Q: The target is a heme NO-binding domain-containing protein from Myxococcota.

Target sequence: MKVRASYTQSSVRMTEHLPPEEARRVVAAVRDETWSAIRSASSLAFLDMRMHLEVDAALYEVLGRERYAKACARLTLELMQKPLFAPVTRGRLLRGHPERLLRRLPMTWALIFRDVGQVEVDDLDGGLRLSIRDLPVLVRHDEAFLVGVIGTLEGVGEACGVHIDVAVDETQRGLGAITLRLRW

Starting minibinder: SKAEAERRARFLHDYVDDVARVFRDYLIKNGASAEPLRGVKRLREELDRARNEAEAKKVFDDLVDHIAEVLN

The two are predicted to dock like this:
């Protein structure tokens, strides 16, 4: 399980912009070794996914579900402008057309993650279905990870000027599968 | 520093190769015609000849443009 360092470094930036008391709580909840590894990595390198999960779990605990999801949505808007994401964001005007980004999620997931499952996209009447499969044990029950995915999808909507409604089916989560139905 | 520049060039080279591989796999999975796949192959060959960060960056920009042309 690995994650592209640029993605985890965004969680570090999120921490640095918190009110000082909350930032101290996040920093205290994460090992010094983890902070050092993230800050020293090339943005294009891979990190151990456990380091990413450690930071995001600390953020989730301090912020709570709603604030964490909103923070992830805002982070998505920032990340879409980074060179790392040019392969999946360059092209046509995206306003009103979130499907143009969402259909590229299988590629985006493969560029960010290694051995952290895979994504498929299918058409729905009035939206899209995302099927996440083969989630490793450490990830499949991580609440911060799931809420982070939801917040990211809402952030894609905001980037396109729409509100994406996300309905999550967790019935197969124990088998490493999550289904999200997206409508806008 | 020159050592840092060489390190950046290696990471960029590896990332561009990874983007090319991921896009190729996406194209195959989605039943793409031969032309987009030949485009990826040419760009990977150009990447193999890139000697520094600037040359790898040019291949990256061309690959991004190729992806945009095929998917848009």
């Amino acid at each position: 399980m690995k994650v592209r360092a640029s993605y985890t470094q965004s969680s570090v930036r999120m921490t640095e912009h918190l009110p000082p008391e909350e930032a101290r709580r996040v920093v205290a909840a994460v090992r010094d070794e983890t902070w050092s590894a993230i800050r020293s990595a090339s943005s294009l390198a891979f990190l151990d996914m456990r380091m990413h999960l450690e930071v995001d779990a600390a953020l989730y605990e301090v912020l709570g579900r709603e604030r964490y999801a909103k923070a992830c949505a805002r982070l998505t808007l920032e990340l879409m402008q980074k060179p790392l994401f040019a392969p999946v964001t360059r092209g046509r005007l995206l306003r009103g057309h979130p499907e143009r980004l969402l259909r590229r999620l299988p590629m985006t997931w493969a560029l960010i993650f290694r051995d952290v499952g895979q994504v498929e996209v299918d058409d729905l009447d009035g939206g899209l279905r995302l099927s996440i499969r083969d989630l490793p044990v450490l990830v499949r029950h991580d609440e911060a990870f799931l809420v982070g995915v939801i917040g990211t999808l809402e952030g894609v909507g905001e980037a396109c000027g729409v509100h994406i409604d996300v309905a999550v089916d967790e019935t197969q989560r124990g088998l490493g599968a999550i289904t999200l139905r997206l409508r806008w | 520093s020159k050592a840092e520049a060489e390190r950046r060039a290696r990471f960029l080279h590896d990332y561009v190769d990874d983007v090319a591989r991921v896009f190729r796999d996406y194209l195959i999975k989605n039943g793409a015609s031969a032309e987009p796949l030949r485009g990826v192959k040419r760009l990977r060959e150009e990447l193999d000849r890139a000697r520094n960060e600037a040359e790898a960056k040019k291949v990256f920009d061309d690959l991004v443009d190729h992806i945009a042309e095929v998917l848009n």

All structures and binding outcomes here are computer predictions, not measurements.

The first round's edit is Val22Ile, where the binder's valine touches target Met107, Ala110 and Leu111. Would that be a gain or a loss for predicted binding?

A: Neither one. Isoleucine meets the same residues, so its extra carbon seems to add little. Valine stays.

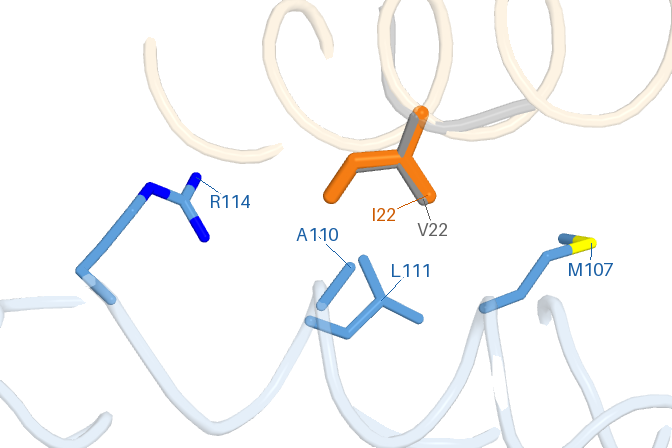
Val22Ile near target Met107, Ala110 and Leu111, with the old side chain gray, the new orange and target residues blue. These views use one predicted model apiece and draw its polar contacts as dashes; the text goes by what most predictions agree on, which may be fewer bonds.

Q: Binder Tyr26, also on helix 1, rests against target Met107. True or false: Tyr26Phe changes predicted binding very little.

A: False; predicted binding improves, and the edit is kept. Phenylalanine touches target Pro106 as well as Met107, a nonpolar patch that may favor a ring without a hydroxyl.

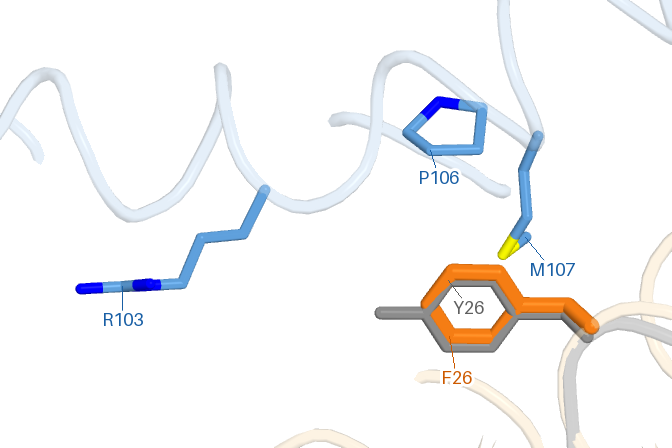
Tyr26Phe beside target Arg103, Pro106 and Met107.

Q: Binder Tyr15 touches target Arg4, Leu44 and Leu84, hydrogen-bonding to Leu84's backbone. Binder Arg21 lies near target Arg114, and binder Phe23 meets target Met107. Tell me if Tyr15Arg + Arg21Gly + Phe23Leu compromises binding.

A: Yes, predicted binding is severely compromised. Arginine touches target Leu44 and Ala45 without the hydrogen bond, glycine has no stable contact, and leucine meets target Met107 and Leu111. Losing tyrosine may outweigh any relief of charge repulsion, though no edit is isolated.

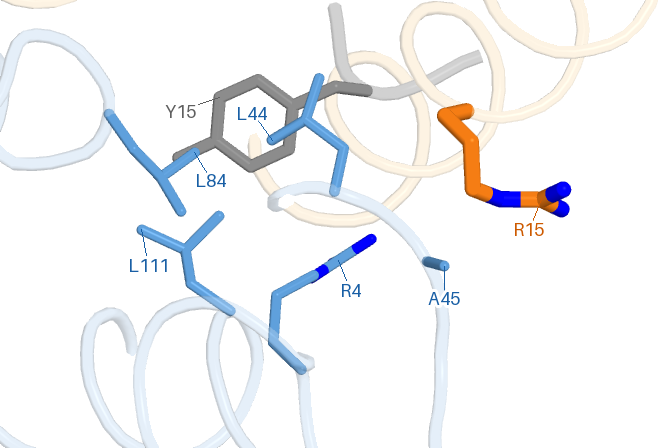
Tyr15Arg among target Arg4, Leu44, Ala45 and Leu84.

Q: Would Tyr15Gln alone, replacing that same hydrogen-bonded ring, be a gain or a loss?

A: A predicted loss. Glutamine hydrogen-bonds to target Arg4 and touches Leu44 but misses Leu84, suggesting that tyrosine's reach and broad face matter.

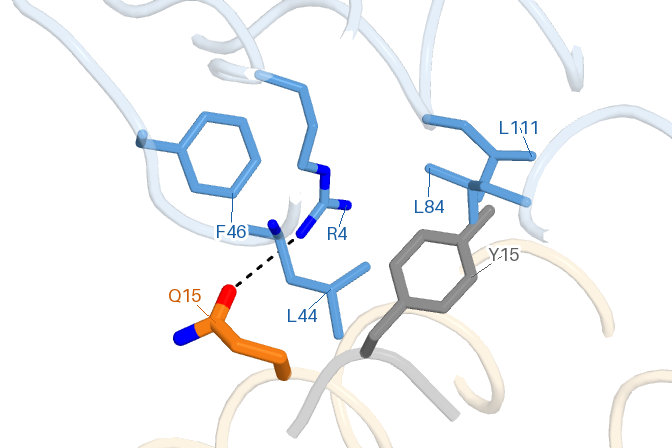
Tyr15Gln with target Arg4, Leu44 and Leu84.

Q: On helix 3, binder Val64 contacts target Ala86, Pro87 and Arg90. True or false: compared with the best design so far, Val64Leu changes binding very little.

A: False; modelled binding deteriorates. Leucine keeps those partners, but binder Phe60 and Ile67 lose target Pro87, perhaps crowded away by the larger side chain.

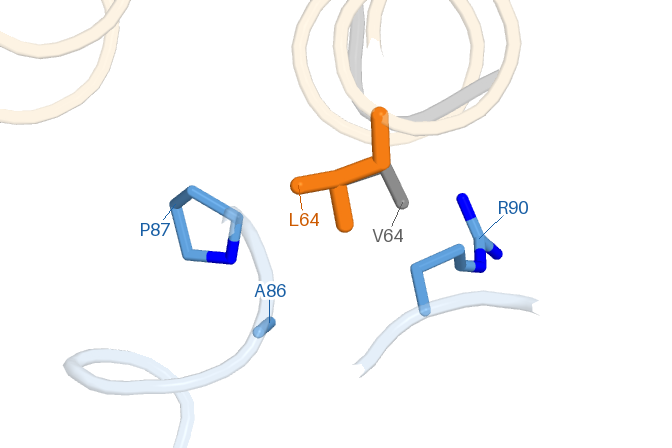
Val64Leu against target Ala86, Pro87 and Arg90.

Q: Binder Lys29 forms a salt bridge with target Glu120 and lies near target Arg133. Tell me if Lys29Gln compromises binding.

A: No, predicted binding is intact. Glutamine has no lasting contact, so losing an attraction and a repulsion together may balance out. Lysine stays.

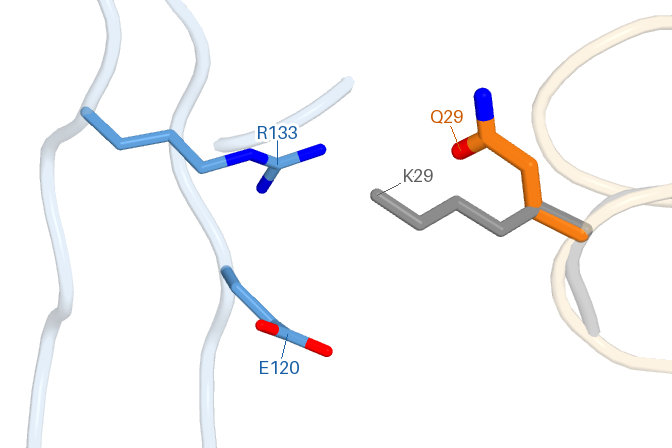
Lys29Gln near target Glu120 and Arg133.

Q: Binder Phe11 touches target Ser42, Leu44 and Ala45; binder Phe26 covers target Pro106 and Met107; binder Leu71 meets target Arg104. Would Phe11Leu + Phe26Ala + Leu71Ile be a gain or a loss?

A: A large predicted loss. Leucine keeps only target Ala45, alanine loses contact, and isoleucine retains target Arg104. Removing both rings probably sacrifices too much nonpolar packing.

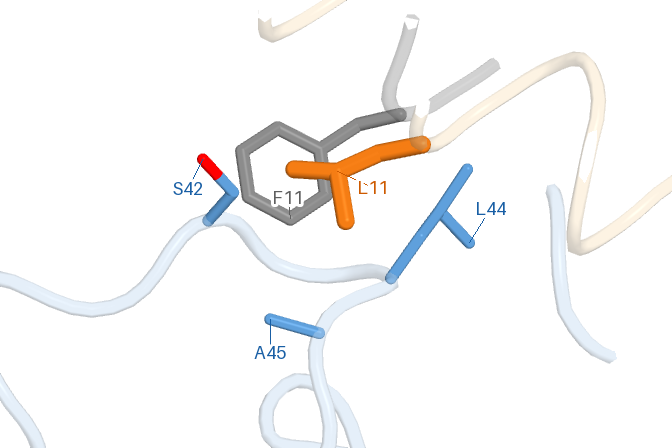
Phe11Leu beside target Ser42, Leu44 and Ala45.

Q: Binder Phe11 and Tyr15 share target Leu44, while binder Phe23 touches target Met107. True or false: Phe11Arg + Tyr15Arg + Phe23Leu changes binding very little.

A: False; computed binding deteriorates sharply, and the binder shifts. Its Arg11 finds no stable partner, its Arg15 lacks the bond to target Leu84, and its Leu23 touches target Pro87, Met107 and Leu111. Charged chains are probably poor substitutes for rings around target Leu44.

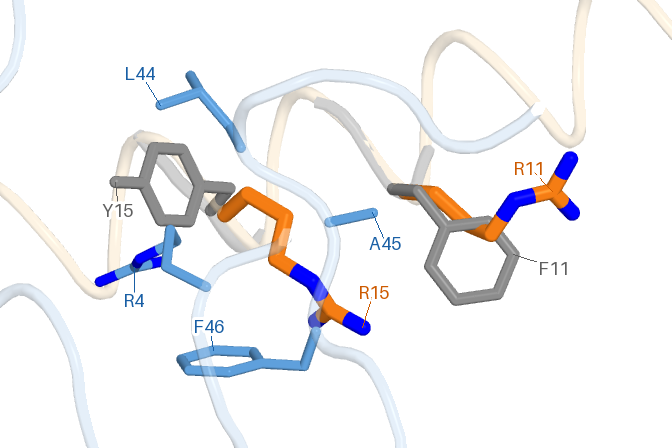
Tyr15Arg + Phe11Arg near target Arg4, Leu44 and Ala45, with the old binder overlaid on the new pose.

Q: Binder Phe60 leans on target Pro87. Tell me if Phe60Met compromises binding.

A: No, binding is predicted to hold. Methionine keeps that contact, apparently supplying enough nonpolar surface. Phenylalanine stays.

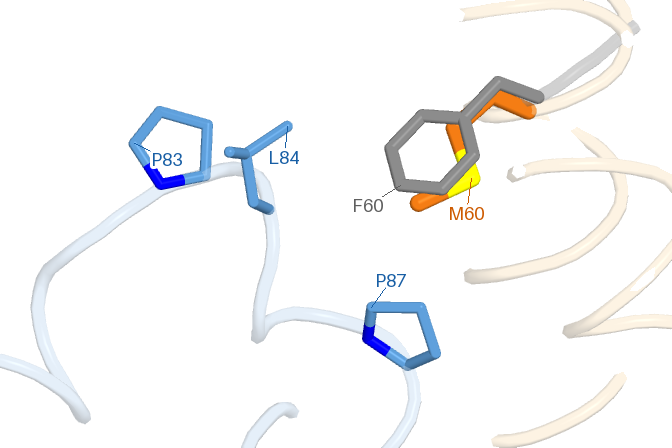
Phe60Met with target Pro83, Leu84 and Pro87.

Q: Binder Asp14 has no stable target contact, binder Val22 sits against target Met107, Ala110 and Leu111, and the binder's terminal Asn72 hydrogen-bonds to target Arg92. Would Asp14Asn + Val22Ile + Asn72Asp be a gain or a loss?

A: A predicted gain, and all three edits carry forward. Binder Asn14 remains unengaged, isoleucine keeps valine's partners, and binder Asp72 forms a salt bridge with target Arg92. That charge pairing is a plausible cause, since Val22Ile alone changes little, but it is never tested separately.

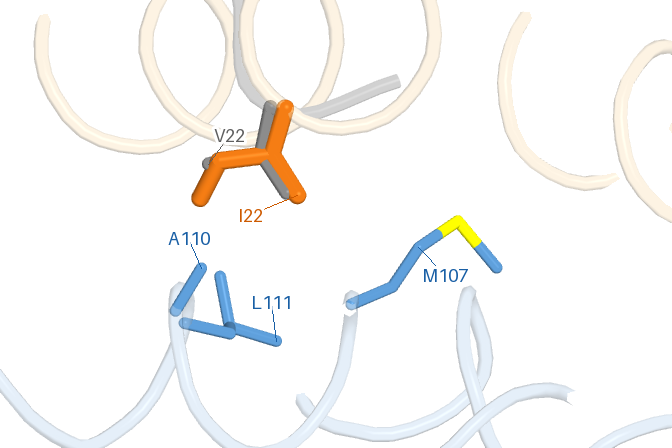
Val22Ile against target Met107, Ala110 and Leu111.

Q: Binder Phe11 covers the target's Leu44 loop, binder Phe26 meets target Pro106 and Met107, and binder Glu69 has no regular partner. True or false: Phe11Leu + Phe26Tyr + Glu69Asp changes binding very little.

A: True in the prediction, so none is kept. Leucine touches target Leu44, tyrosine meets target Met107 and hydrogen-bonds to Arg103's backbone, and aspartate stays unengaged. The new bond may offset lost packing, so phenylalanine's earlier advantage could depend on context.

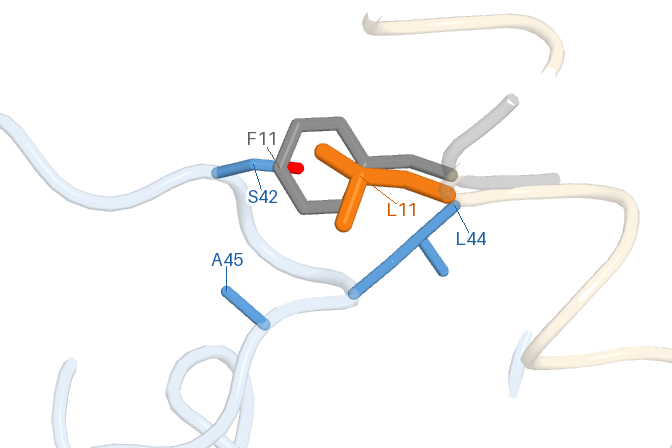
Phe11Leu near target Ser42, Leu44 and Ala45.

Q: Binder Ile22 and Phe26 share target Met107, and binder Phe60 now touches target Pro83, Leu84 and Pro87. Tell me if Ile22Glu + Phe26Trp + Phe60Met compromises binding.

A: Yes, modelled binding suffers greatly. Glutamate loses target Met107, tryptophan only grazes target Arg103 and Pro106, and methionine keeps just target Pro87. A charge against target Ala110 and Leu111, with an oversized ring nearby, probably suits this nonpolar surface poorly.

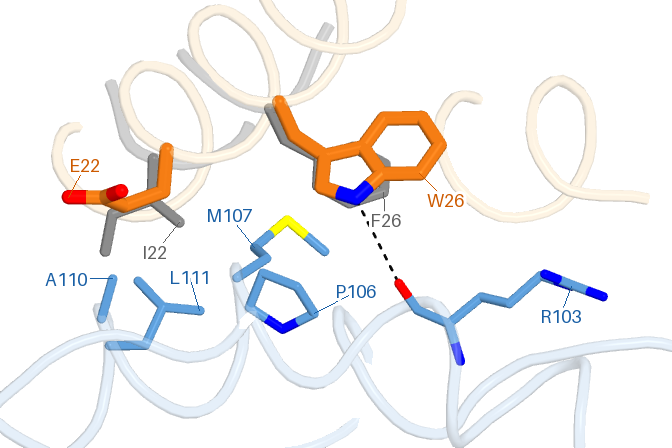
Ile22Glu + Phe26Trp along target Arg103, Pro106, Met107, Ala110 and Leu111.

Q: Binder Ile67 contacts target Pro87. Would Ile67Met be a gain or a loss?

A: Neither one, as modelled. Methionine also reaches target Met107, but the added contact brings no clear benefit. Isoleucine stays.

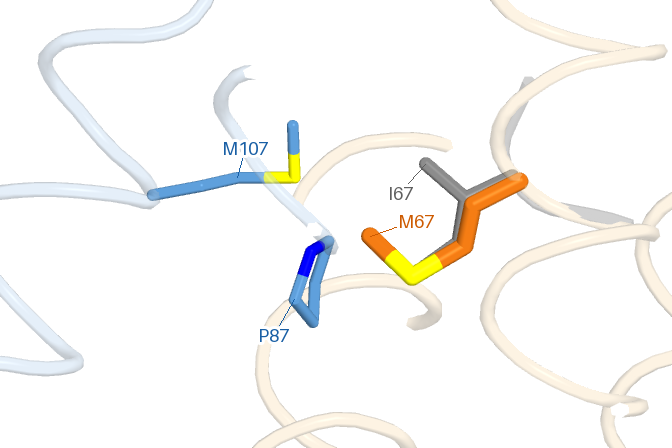
Ile67Met with target Pro87 and Met107.

Q: The binder's Arg7 brushes target Ser42, its Leu12 touches target Leu44, and its Leu71 meets target Arg104. True or false: Arg7Met + Leu12Gln + Leu71Pro changes binding very little.

A: False; predicted binding deteriorates greatly. Methionine has no stable contact, while glutamine and proline only skim the leucines' former partners. Glutamine's polarity may weaken packing, and proline may distort the end of helix 3.

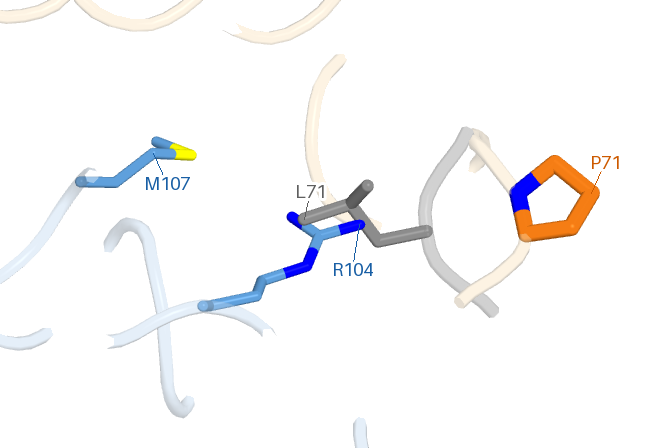
Leu71Pro beside target Arg104 and Met107.

Q: Binder Ile22, Phe60 and Leu71 have contacts including target Met107, Pro87 and Arg104, respectively. Tell me if Ile22Met + Phe60Asn + Leu71Glu compromises binding.

A: Yes, expected binding is far weaker. Methionine keeps target Ala110 and Leu111 but loses Met107, and neither polar replacement holds a contact. Stripping nonpolar side chains from helix 3 likely contributes.

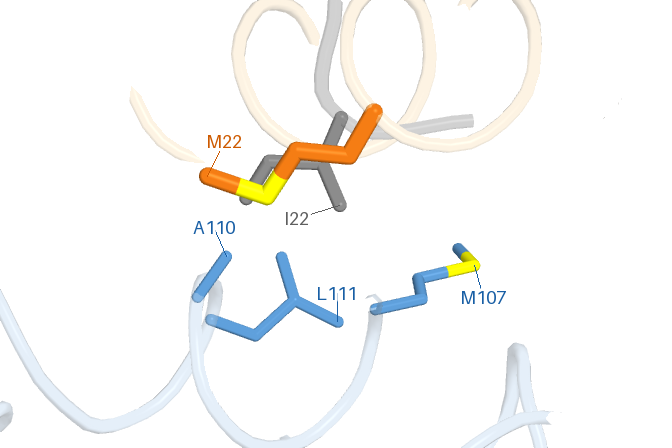
Ile22Met near target Met107, Ala110 and Leu111.

Q: Binder Phe11, Phe26 and Ile67 rest on the target's Leu44, Met107 and Pro87 patches, respectively. Would Phe11Thr + Phe26Leu + Ile67Met be a gain or a loss?

A: A large computed loss. Threonine keeps target Leu44 and Ala45, leucine loses contact, and methionine adds target Met107. Since Ile67Met alone changes little, the missing rings are the likelier cause.

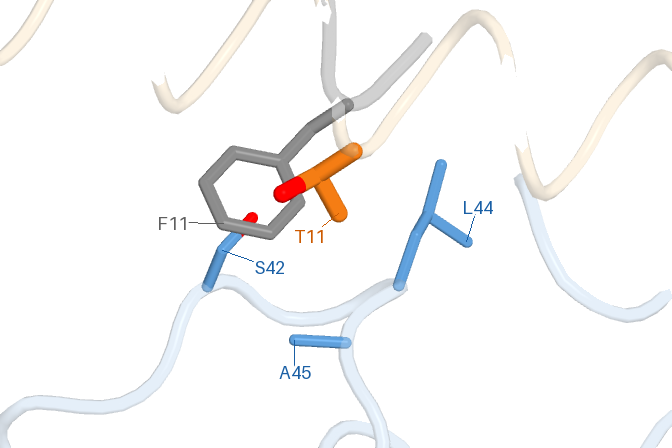
Phe11Thr beside target Ser42, Leu44 and Ala45.

Q: Which design is best overall?

A: The one carrying Asp14Asn + Val22Ile + Tyr26Phe + Asn72Asp, predicted to bind far better than the start, with a confidently modelled interface.

Final sequence: SKAEAERRARFLHNYVDDVARIFRDFLIKNGASAEPLRGVKRLREELDRARNEAEAKKVFDDLVDHIAEVLD

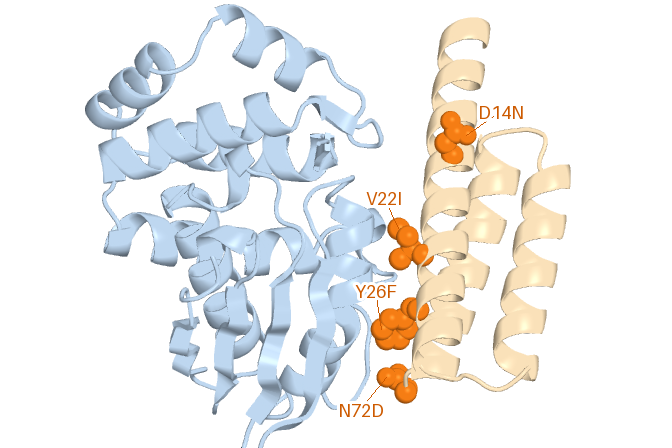
The final complex, with the target pale blue, the binder pale orange and side chains differing from the start as orange spheres.

Q: What does this target want from a binder?

A: The predictions favor a nonpolar face edged with acidic residues. On binder helix 1, that means tyrosine at 15 reaching target Leu84's backbone, valine or isoleucine at 22, and phenylalanine at 26 against target Pro106 and Met107, with tyrosine sometimes tolerated. Binder Phe11, Leu12 and Phe23 add packing, though none is edited alone.

On helix 3, they favor valine at 64, phenylalanine or methionine at 60, and isoleucine or methionine at 67, all around target Pro87, with binder Leu71 against target Arg104. Binder Asp18, Asp65 and Asp72 pair with target arginines.

They disfavor glutamine at binder position 15 and leucine at 64. Combined edits also argue, less directly, against arginine at 11 or 15, much smaller or larger residues at 26, polar replacements at 12, 22, 60 or 71, and proline at 71.